# Side-chain requirements of a nanobody interface with a DUF6848 protein

The target was a DUF6848 domain-containing protein from Nitratidesulfovibrio, possibly a single domain of it: MSTTPKHSDDDTSTPETGGYATFEHSWTDRWADTEVSVSYRFRRPTPTHIKRMQATAHRNPAQAARALILDVIHPDDRATFQSDAETYPGIVTTMSAALIKAVGLGDLGN

The starting binder was a nanobody (VHH), numbered sequentially along its chain: QVQLVESGGGLVQAGGSLRLSCAASGSISRINLMGWYRQAPGKERELVAAINTGSGTTYYADSVKGRFTISRDNAKNTVYLQMNSLKPEDTAVYYCAAYLLGRPPHYWGQGTQVTVSS

Structure prediction before any mutation:
Amino acid sequence: MSTTPKHSDDDTSTPETGGYATFEHSWTDRWADTEVSVSYRFRRPTPTHIKRMQATAHRNPAQAARALILDVIHPDDRATFQSDAETYPGIVTTMSAALIKAVGLGDLGN
Amino acid sequence: QVQLVESGGGLVQAGGSLRLSCAASGSISRINLMGWYRQAPGKERELVAAINTGSGTTYYADSVKGRFTISRDNAKNTVYLQMNSLKPEDTAVYYCAAYLLGRPPHYWGQGTQVTVSS
């Protein structure tokens, strides 16, 4: 999230595609001895997205996190995310936490 | 390095069928997702279908569900897109894409034109 806030009424320059931000994560897969990097574009989660996630998180936290991600991920990145999560399920937690932090909610992904 | 070669595009009447093929070669052992995107003139590229190369899980755009089927021949590292019940709005350049786990970005083929006449 930017440290230089401004009123964002001027996002009309990118019709229907505005509001995606890129979230990246890298780590070492020690069993494969390789560096892994993932990158996905997300819309800003709305209060409705967060409320829905919170309403279901106590019953199934992994599914609640995944649902949040799939609601806001760029359509072209959806299949890539789901495929990567089959191999590295921890990215569900990592990416949902990053999204929540980016909209001002601290420490849920720790 | 991964090379992707598409084939099977062409001109077909509405309601017809086409089958696209995409053969992968090079450093292919780490490919974890292969699939097809399409781009119509003046539009952004969009996902059509994809298949996870390990599990076989398939993913489809809503606009093609029930009409298109993606499949993979593991022995040949080739992905197929069977396109049935084609509509004029399916007209686009179709690109094969591969994503290597741990090595973004996507690799792209050169594209194959599909034209559906009414």

The site comprised a helical stretch of the target from D76 to T87, the adjoining loop residue Y88, and a strand around S37. All structures were modelled and all binding effects predicted from those models, with nothing measured. Each variant was compared with the parent sequence, the best design up to that point.

## 1. R30T + L33S

In the binder's CDR1, R30 had no steady target contact, while L33 packed against target A79, T80 and S83. With R30T + L33S, the predicted verdict was impaired binding. No reliable pose emerged. Serine may have been too small and polar to cover the helix as leucine did, although the mutations were not separated.

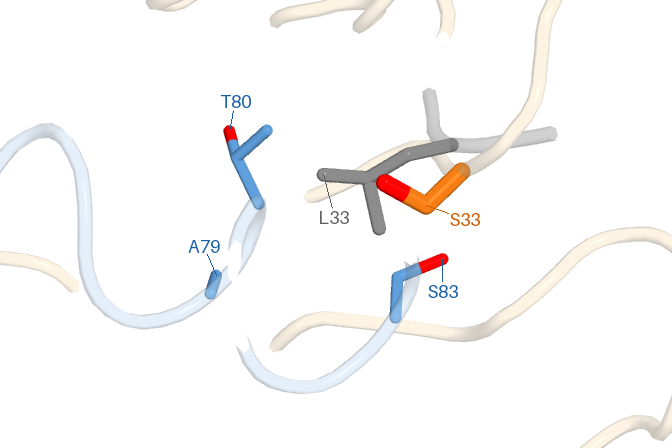
Binder L33S beside target A79, T80 and S83, with the old side chain gray, the new one orange and target residues blue. Throughout, dashed lines are the polar contacts of just the one model drawn; the description keeps to bonds found in a majority of the models.

## 2. R30N

R30N alone replaced the same unengaged CDR1 arginine. Predicted affinity stayed about level, and the parent was retained. The pose was uncertain, but the result suggested that arginine contributed little at this stage.

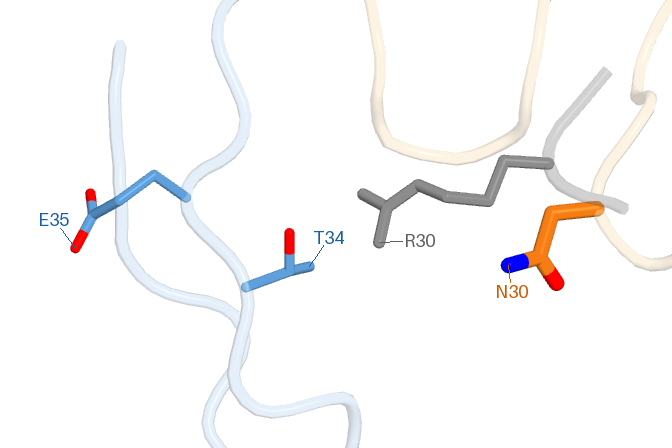
Binder R30N near target T34 and E35.

## 3. S55N + Y59R

In CDR2, S55 and Y59 both hydrogen-bonded to target E86, and Y59 also packed against target A79 and Q82. Adding S55N + Y59R was expected to weaken binding. The complex could not be modelled confidently. Arginine might complement a glutamate, but was perhaps a poor substitute for a flat ring against the helix.

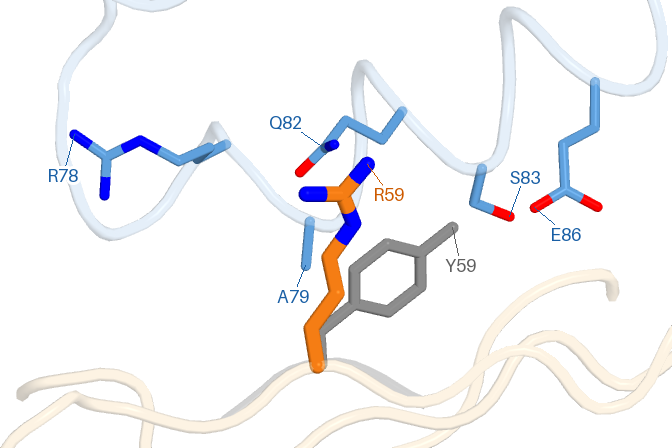
Binder Y59R, overlaid on the parent pose, with target R78, A79, Q82, S83 and E86.

## 4. R30K + L33Y

This pair kept the positive charge at the unengaged binder position 30 and enlarged L33, which lay against target A79, T80 and S83. The variant was predicted to grip the target less firmly. Its placement was unresolved, though tyrosine may have been too bulky for leucine's space.

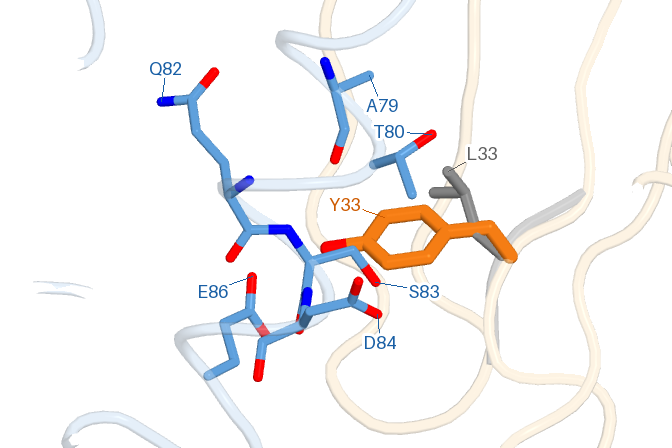
Binder L33Y, overlaid on the parent pose, with target A79, T80, Q82, S83, D84 and E86.

## 5. L33S + Y59H

Binder L33 and Y59 both touched target A79, from CDR1 and CDR2 respectively. When L33S + Y59H was introduced, computed binding was impaired. No dependable pose was obtained. Both replacements were smaller and more polar, which plausibly reduced coverage of the helix.

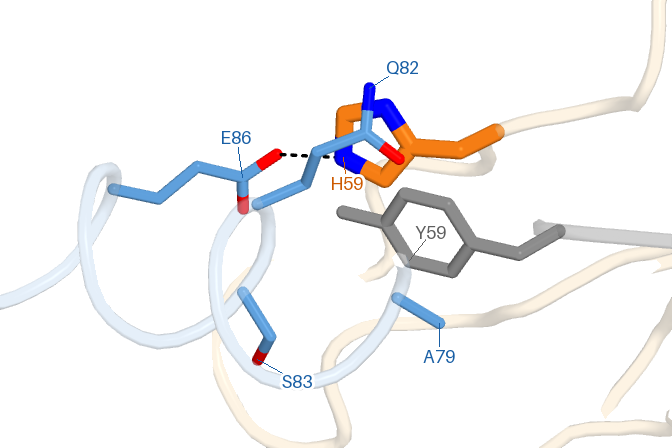
Binder Y59H with target A79, Q82, S83 and E86.

## 6. N32K + L33N

These CDR1 neighbours both met target S83, N32 through hydrogen bonding and L33 through packing. Predicted affinity went down, and the binding geometry remained uncertain. Every variant replacing L33 had fared worse, suggesting a preference for a medium-sized aliphatic residue, although each also carried another mutation.

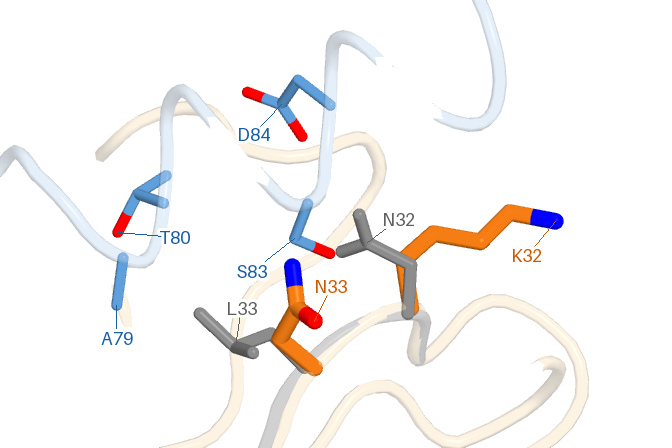
Binder N32K + L33N, overlaid on the parent pose, with target A79, T80, S83 and D84.

## 7. R30S + P104R

Binder R30 lacked a steady partner, and P104 in CDR3 rested against S37 of the target strand. Adding R30S + P104R was expected to make little difference to binding, so the parent stood. Proline appeared dispensable here, though no trustworthy pose showed how arginine was accommodated.

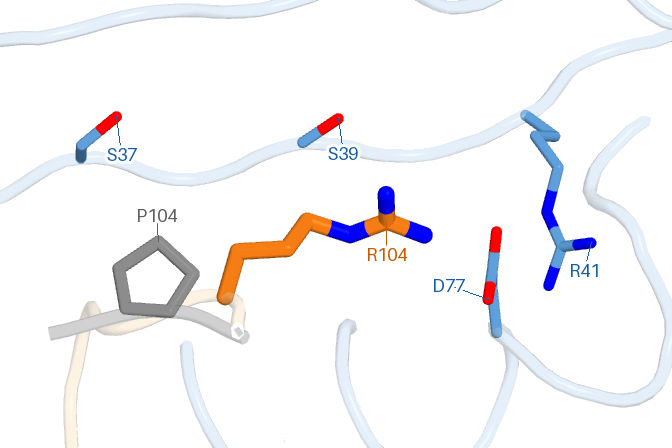
Binder P104R with target S37, S39, R41 and D77.

## 8. Y99K + R103M

In CDR3, Y99 packed against target T80 and D84 and hydrogen-bonded to D84, while R103 only grazed target T34. Y99K + R103M yielded a binder predicted to hold the target more firmly, and it became the parent sequence.

Binder K99 kept the packing on T80 and formed a salt bridge with D84. M103 brushed target S37, and binder P104 gained contact with target V38 and S39. Charge pairing with the aspartate was a plausible cause, as was a closer fit along the strand, but neither mutation was tested alone.

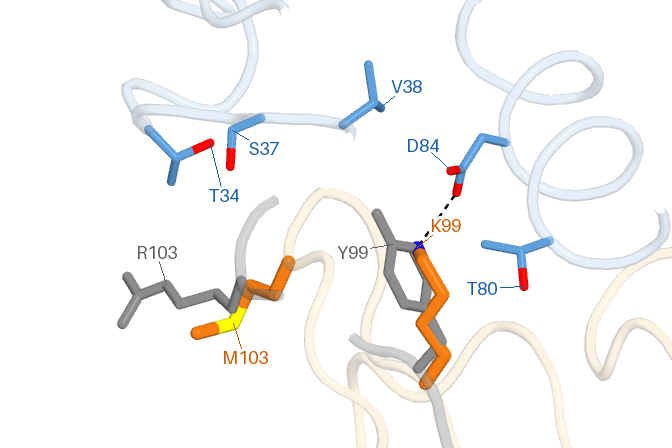
Binder Y99K + R103M with target T34, S37, V38, T80 and D84.

## 9. I28T + Y59D

I28 in CDR1 made no lasting contact, whereas binder Y59 lay against target A79 and Q82 and hydrogen-bonded to E86. With I28T + Y59D, the predicted verdict was severe impairment. No confident pose resulted. Aspartate removed the ring and probably placed a negative charge near target E86, making it the likelier cause.

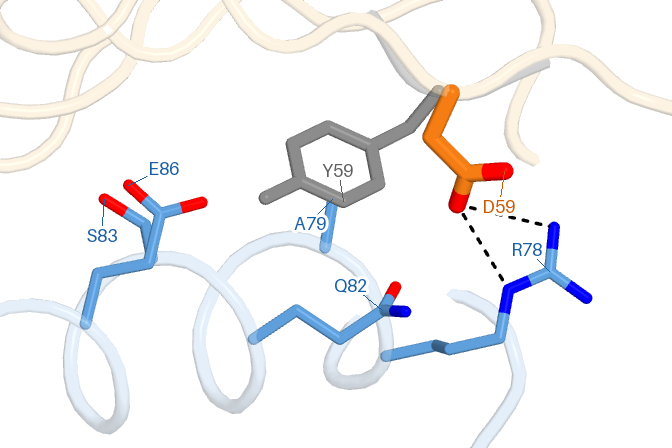
Binder Y59D with target R78, A79, Q82, S83 and E86.

## 10. N52Q + G102R

N52 in CDR2 hydrogen-bonded to target S83 and E86, and G102 in CDR3 made a backbone-to-backbone hydrogen bond with target S37. Predicted affinity fell sharply, and the model gave no secure placement. The longer glutamine may have overshot its partners, or arginine may have disturbed a close backbone approach that glycine allowed.

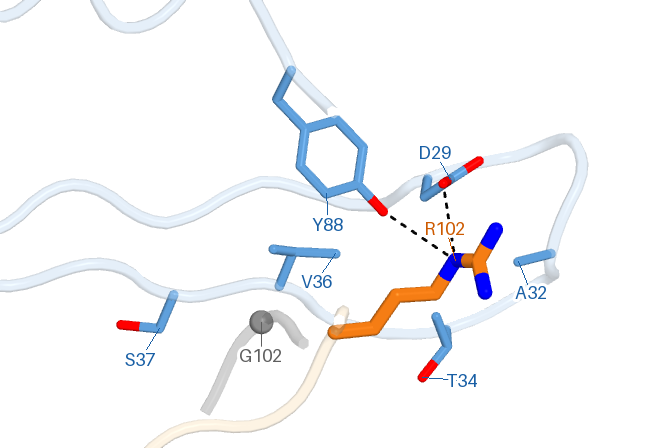
Binder G102R with target D29, A32, T34, V36, S37 and Y88.

## 11. T57Y + P104T

T57 in CDR2 now scarcely reached target E86, while binder P104 lay along target S37, V38 and S39. Adding T57Y + P104T was expected to loosen binding. Y57 packed against E86, and T104 hydrogen-bonded to the S37 backbone and touched S39, but no longer V38. The new contacts evidently did not compensate, perhaps because bulk at position 57 was unfavourable.

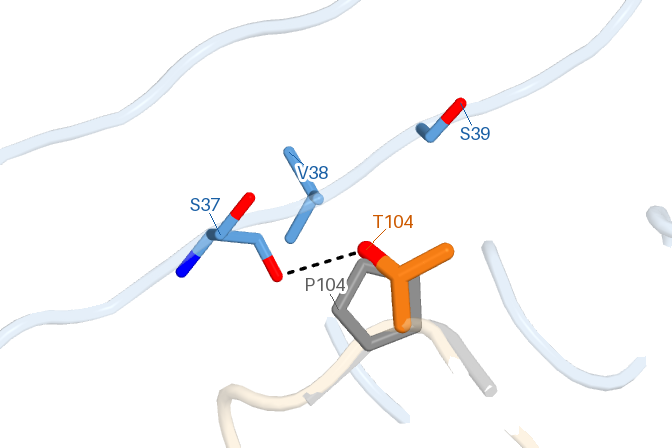
Binder P104T with target S37, V38 and S39.

## 12. L100N

L100 lay in CDR3, between binder K99 and L101, with no steady target contact. L100N yielded a binder predicted to grip far more firmly, and it was carried forward as the parent sequence.

N100 made no steady contact either, but the interface changed elsewhere. Binder R30 gained a salt bridge with target D29 and a hydrogen bond to target Y88. Binder N32 exchanged its earlier bonds with target S83 for one to that residue's backbone, and framework Y37 lost its bond to the backbone of target D76. The effect was presumably indirect, perhaps through CDR3 conformation.

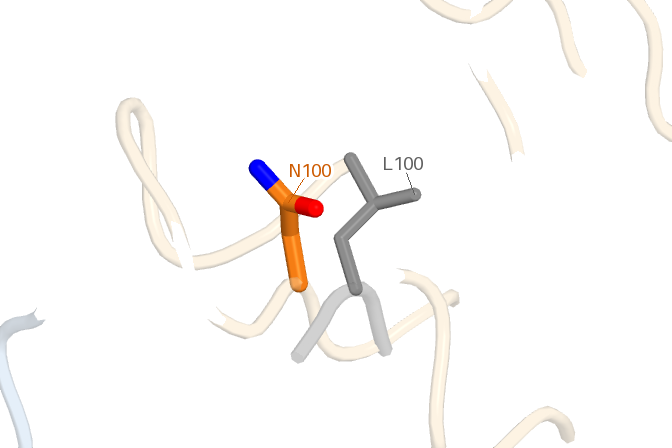
Binder L100N, with no target residue close enough to be drawn.

## 13. N32L + Y59T

Binder N32 now hydrogen-bonded to target D84 and the S83 backbone, while Y59 packed against target A79 and Q82. When N32L + Y59T was introduced, computed binding was greatly impaired. The pose was unreliable. Leucine's side chain could not hydrogen-bond and threonine offered less packing surface, so either loss could have contributed.

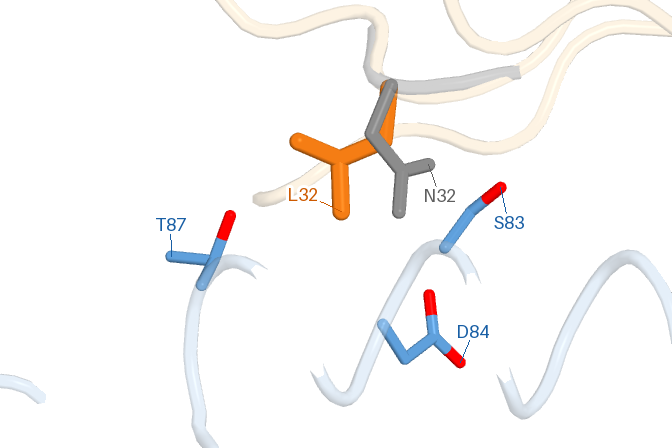
Binder N32L, overlaid on the parent pose, with target S83, D84 and T87.

## 14. R30Y

In this parent, binder R30 paired with target D29 and hydrogen-bonded to target Y88. R30Y sent predicted affinity steeply down, leaving no well-defined pose. Tyrosine could not supply the salt bridge. The earlier tolerance of asparagine and serine suggested that arginine mattered only once it had engaged these partners.

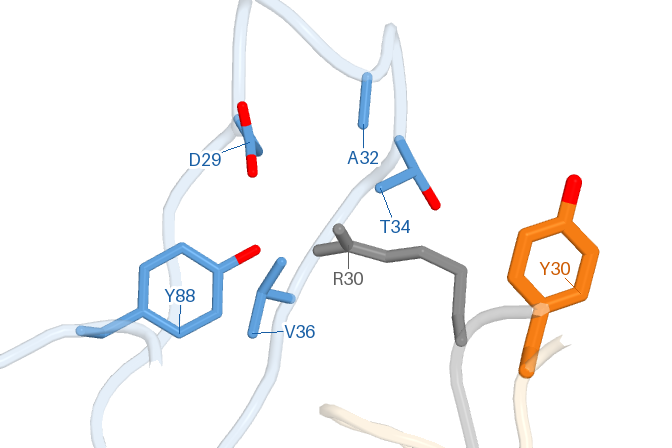
Binder R30Y with target D29, A32, T34, V36 and Y88.

## 15. A50R + M103N

A50 in CDR2 lightly touched target A79, and binder M103 now packed against target E35. Adding A50R + M103N was expected to make binding much weaker. No convincing complex was modelled. Arginine may have crowded the helix, while the shorter asparagine may have lost the strand contact.

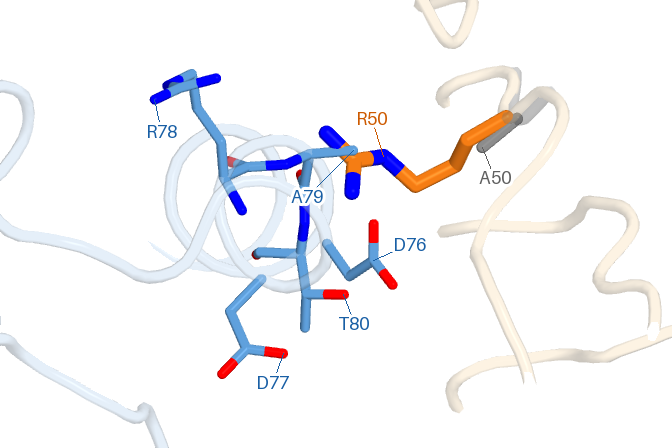
Binder A50R, overlaid on the parent pose, with target D76, D77, R78, A79 and T80.

## 16. Y59F

Y59F removed only the hydroxyl from the binder ring lying against target A79 and Q82. The variant was predicted to grip about as firmly as the parent, which was kept. F59 preserved both packing contacts, suggesting that the ring was what mattered in this parent.

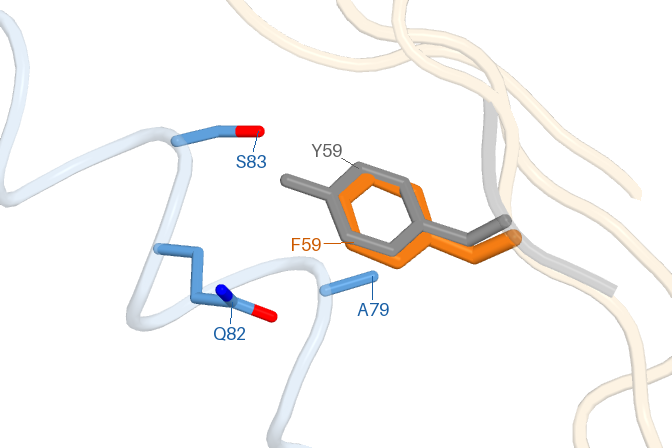
Binder Y59F with target A79, Q82 and S83.

## 17. T57R

Binder T57 had no steady target contact in this parent. With T57R, the predicted verdict was strong impairment.

R57 packed against target E86 without forming a salt bridge, and the pose shifted. Binder N32 and Y37 regained earlier contacts with target S83 and D76, but N32 lost its bond to the S83 backbone and R30 lost target D29 and Y88. As with tyrosine, a large residue here seemed unfavourable, in this case apparently displacing the binder.

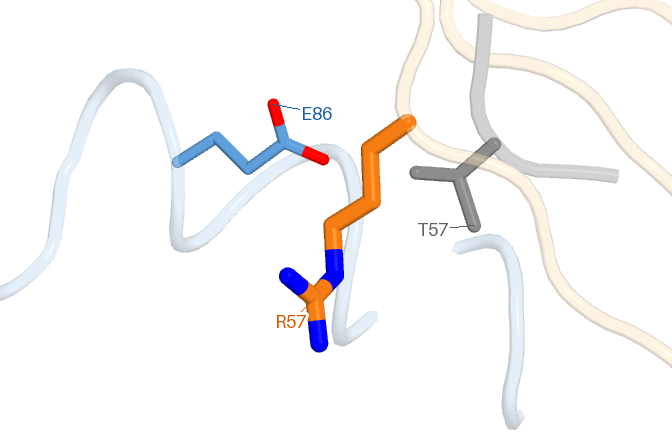
Binder T57R beside target E86.

## 18. A50F + K99G

Binder A50 just reached target A79, while K99 packed against target T80 and formed a salt bridge with D84. Predicted affinity dropped markedly, and no pose could be assigned with confidence. Glycine removed the charged side chain and phenylalanine may have crowded the helix, but their effects could not be separated.

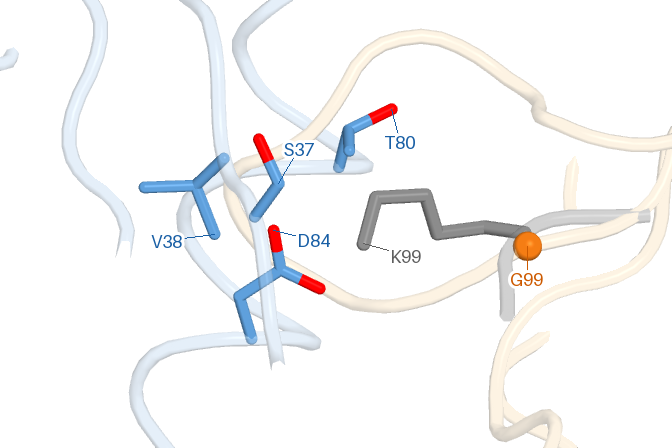
Binder K99G, overlaid on the parent pose, with target S37, V38, T80 and D84.

## What the target favoured

The best design carried Y99K + L100N + R103M. It had a confidently modelled interface and was predicted to bind far better than the starting nanobody.

Its sequence was: QVQLVESGGGLVQAGGSLRLSCAASGSISRINLMGWYRQAPGKERELVAAINTGSGTTYYADSVKGRFTISRDNAKNTVYLQMNSLKPEDTAVYYCAAKNLGMPPHYWGQGTQVTVSS

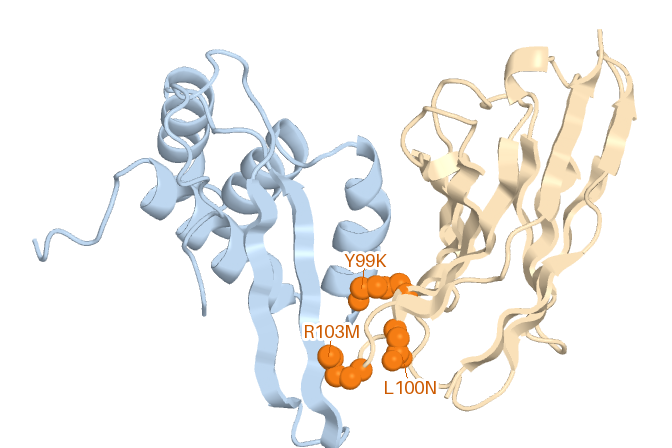
The final complex, with the target pale blue, the binder pale orange and side chains differing from the start as orange spheres.

The predictions favoured nonpolar cover for the target helix around A79, supplied by leucine at binder position 33 and an aromatic ring, tyrosine or phenylalanine, at 59. They also favoured positive charges that reached specific aspartates: binder K99 with target D84, and binder R30 with target D29.

Short amides at binder positions 32 and 52 provided hydrogen bonds to target S83, D84 and E86. Binder L47 held target D76, L101 packed against target D84, T87 and Y88, and M103 met target E35. Asparagine was strongly preferred to leucine at binder position 100, despite making no steady contact.

The predictions argued against bulky residues at binder positions 50 and 57, against replacing L33, N52 or G102, and against losing the ring at 59 or the established salt bridges, although much of this evidence came from paired mutations. Placing a positive charge near an acidic target residue was not sufficient in itself, since the side chain apparently also had to fit without moving the rest of the binder.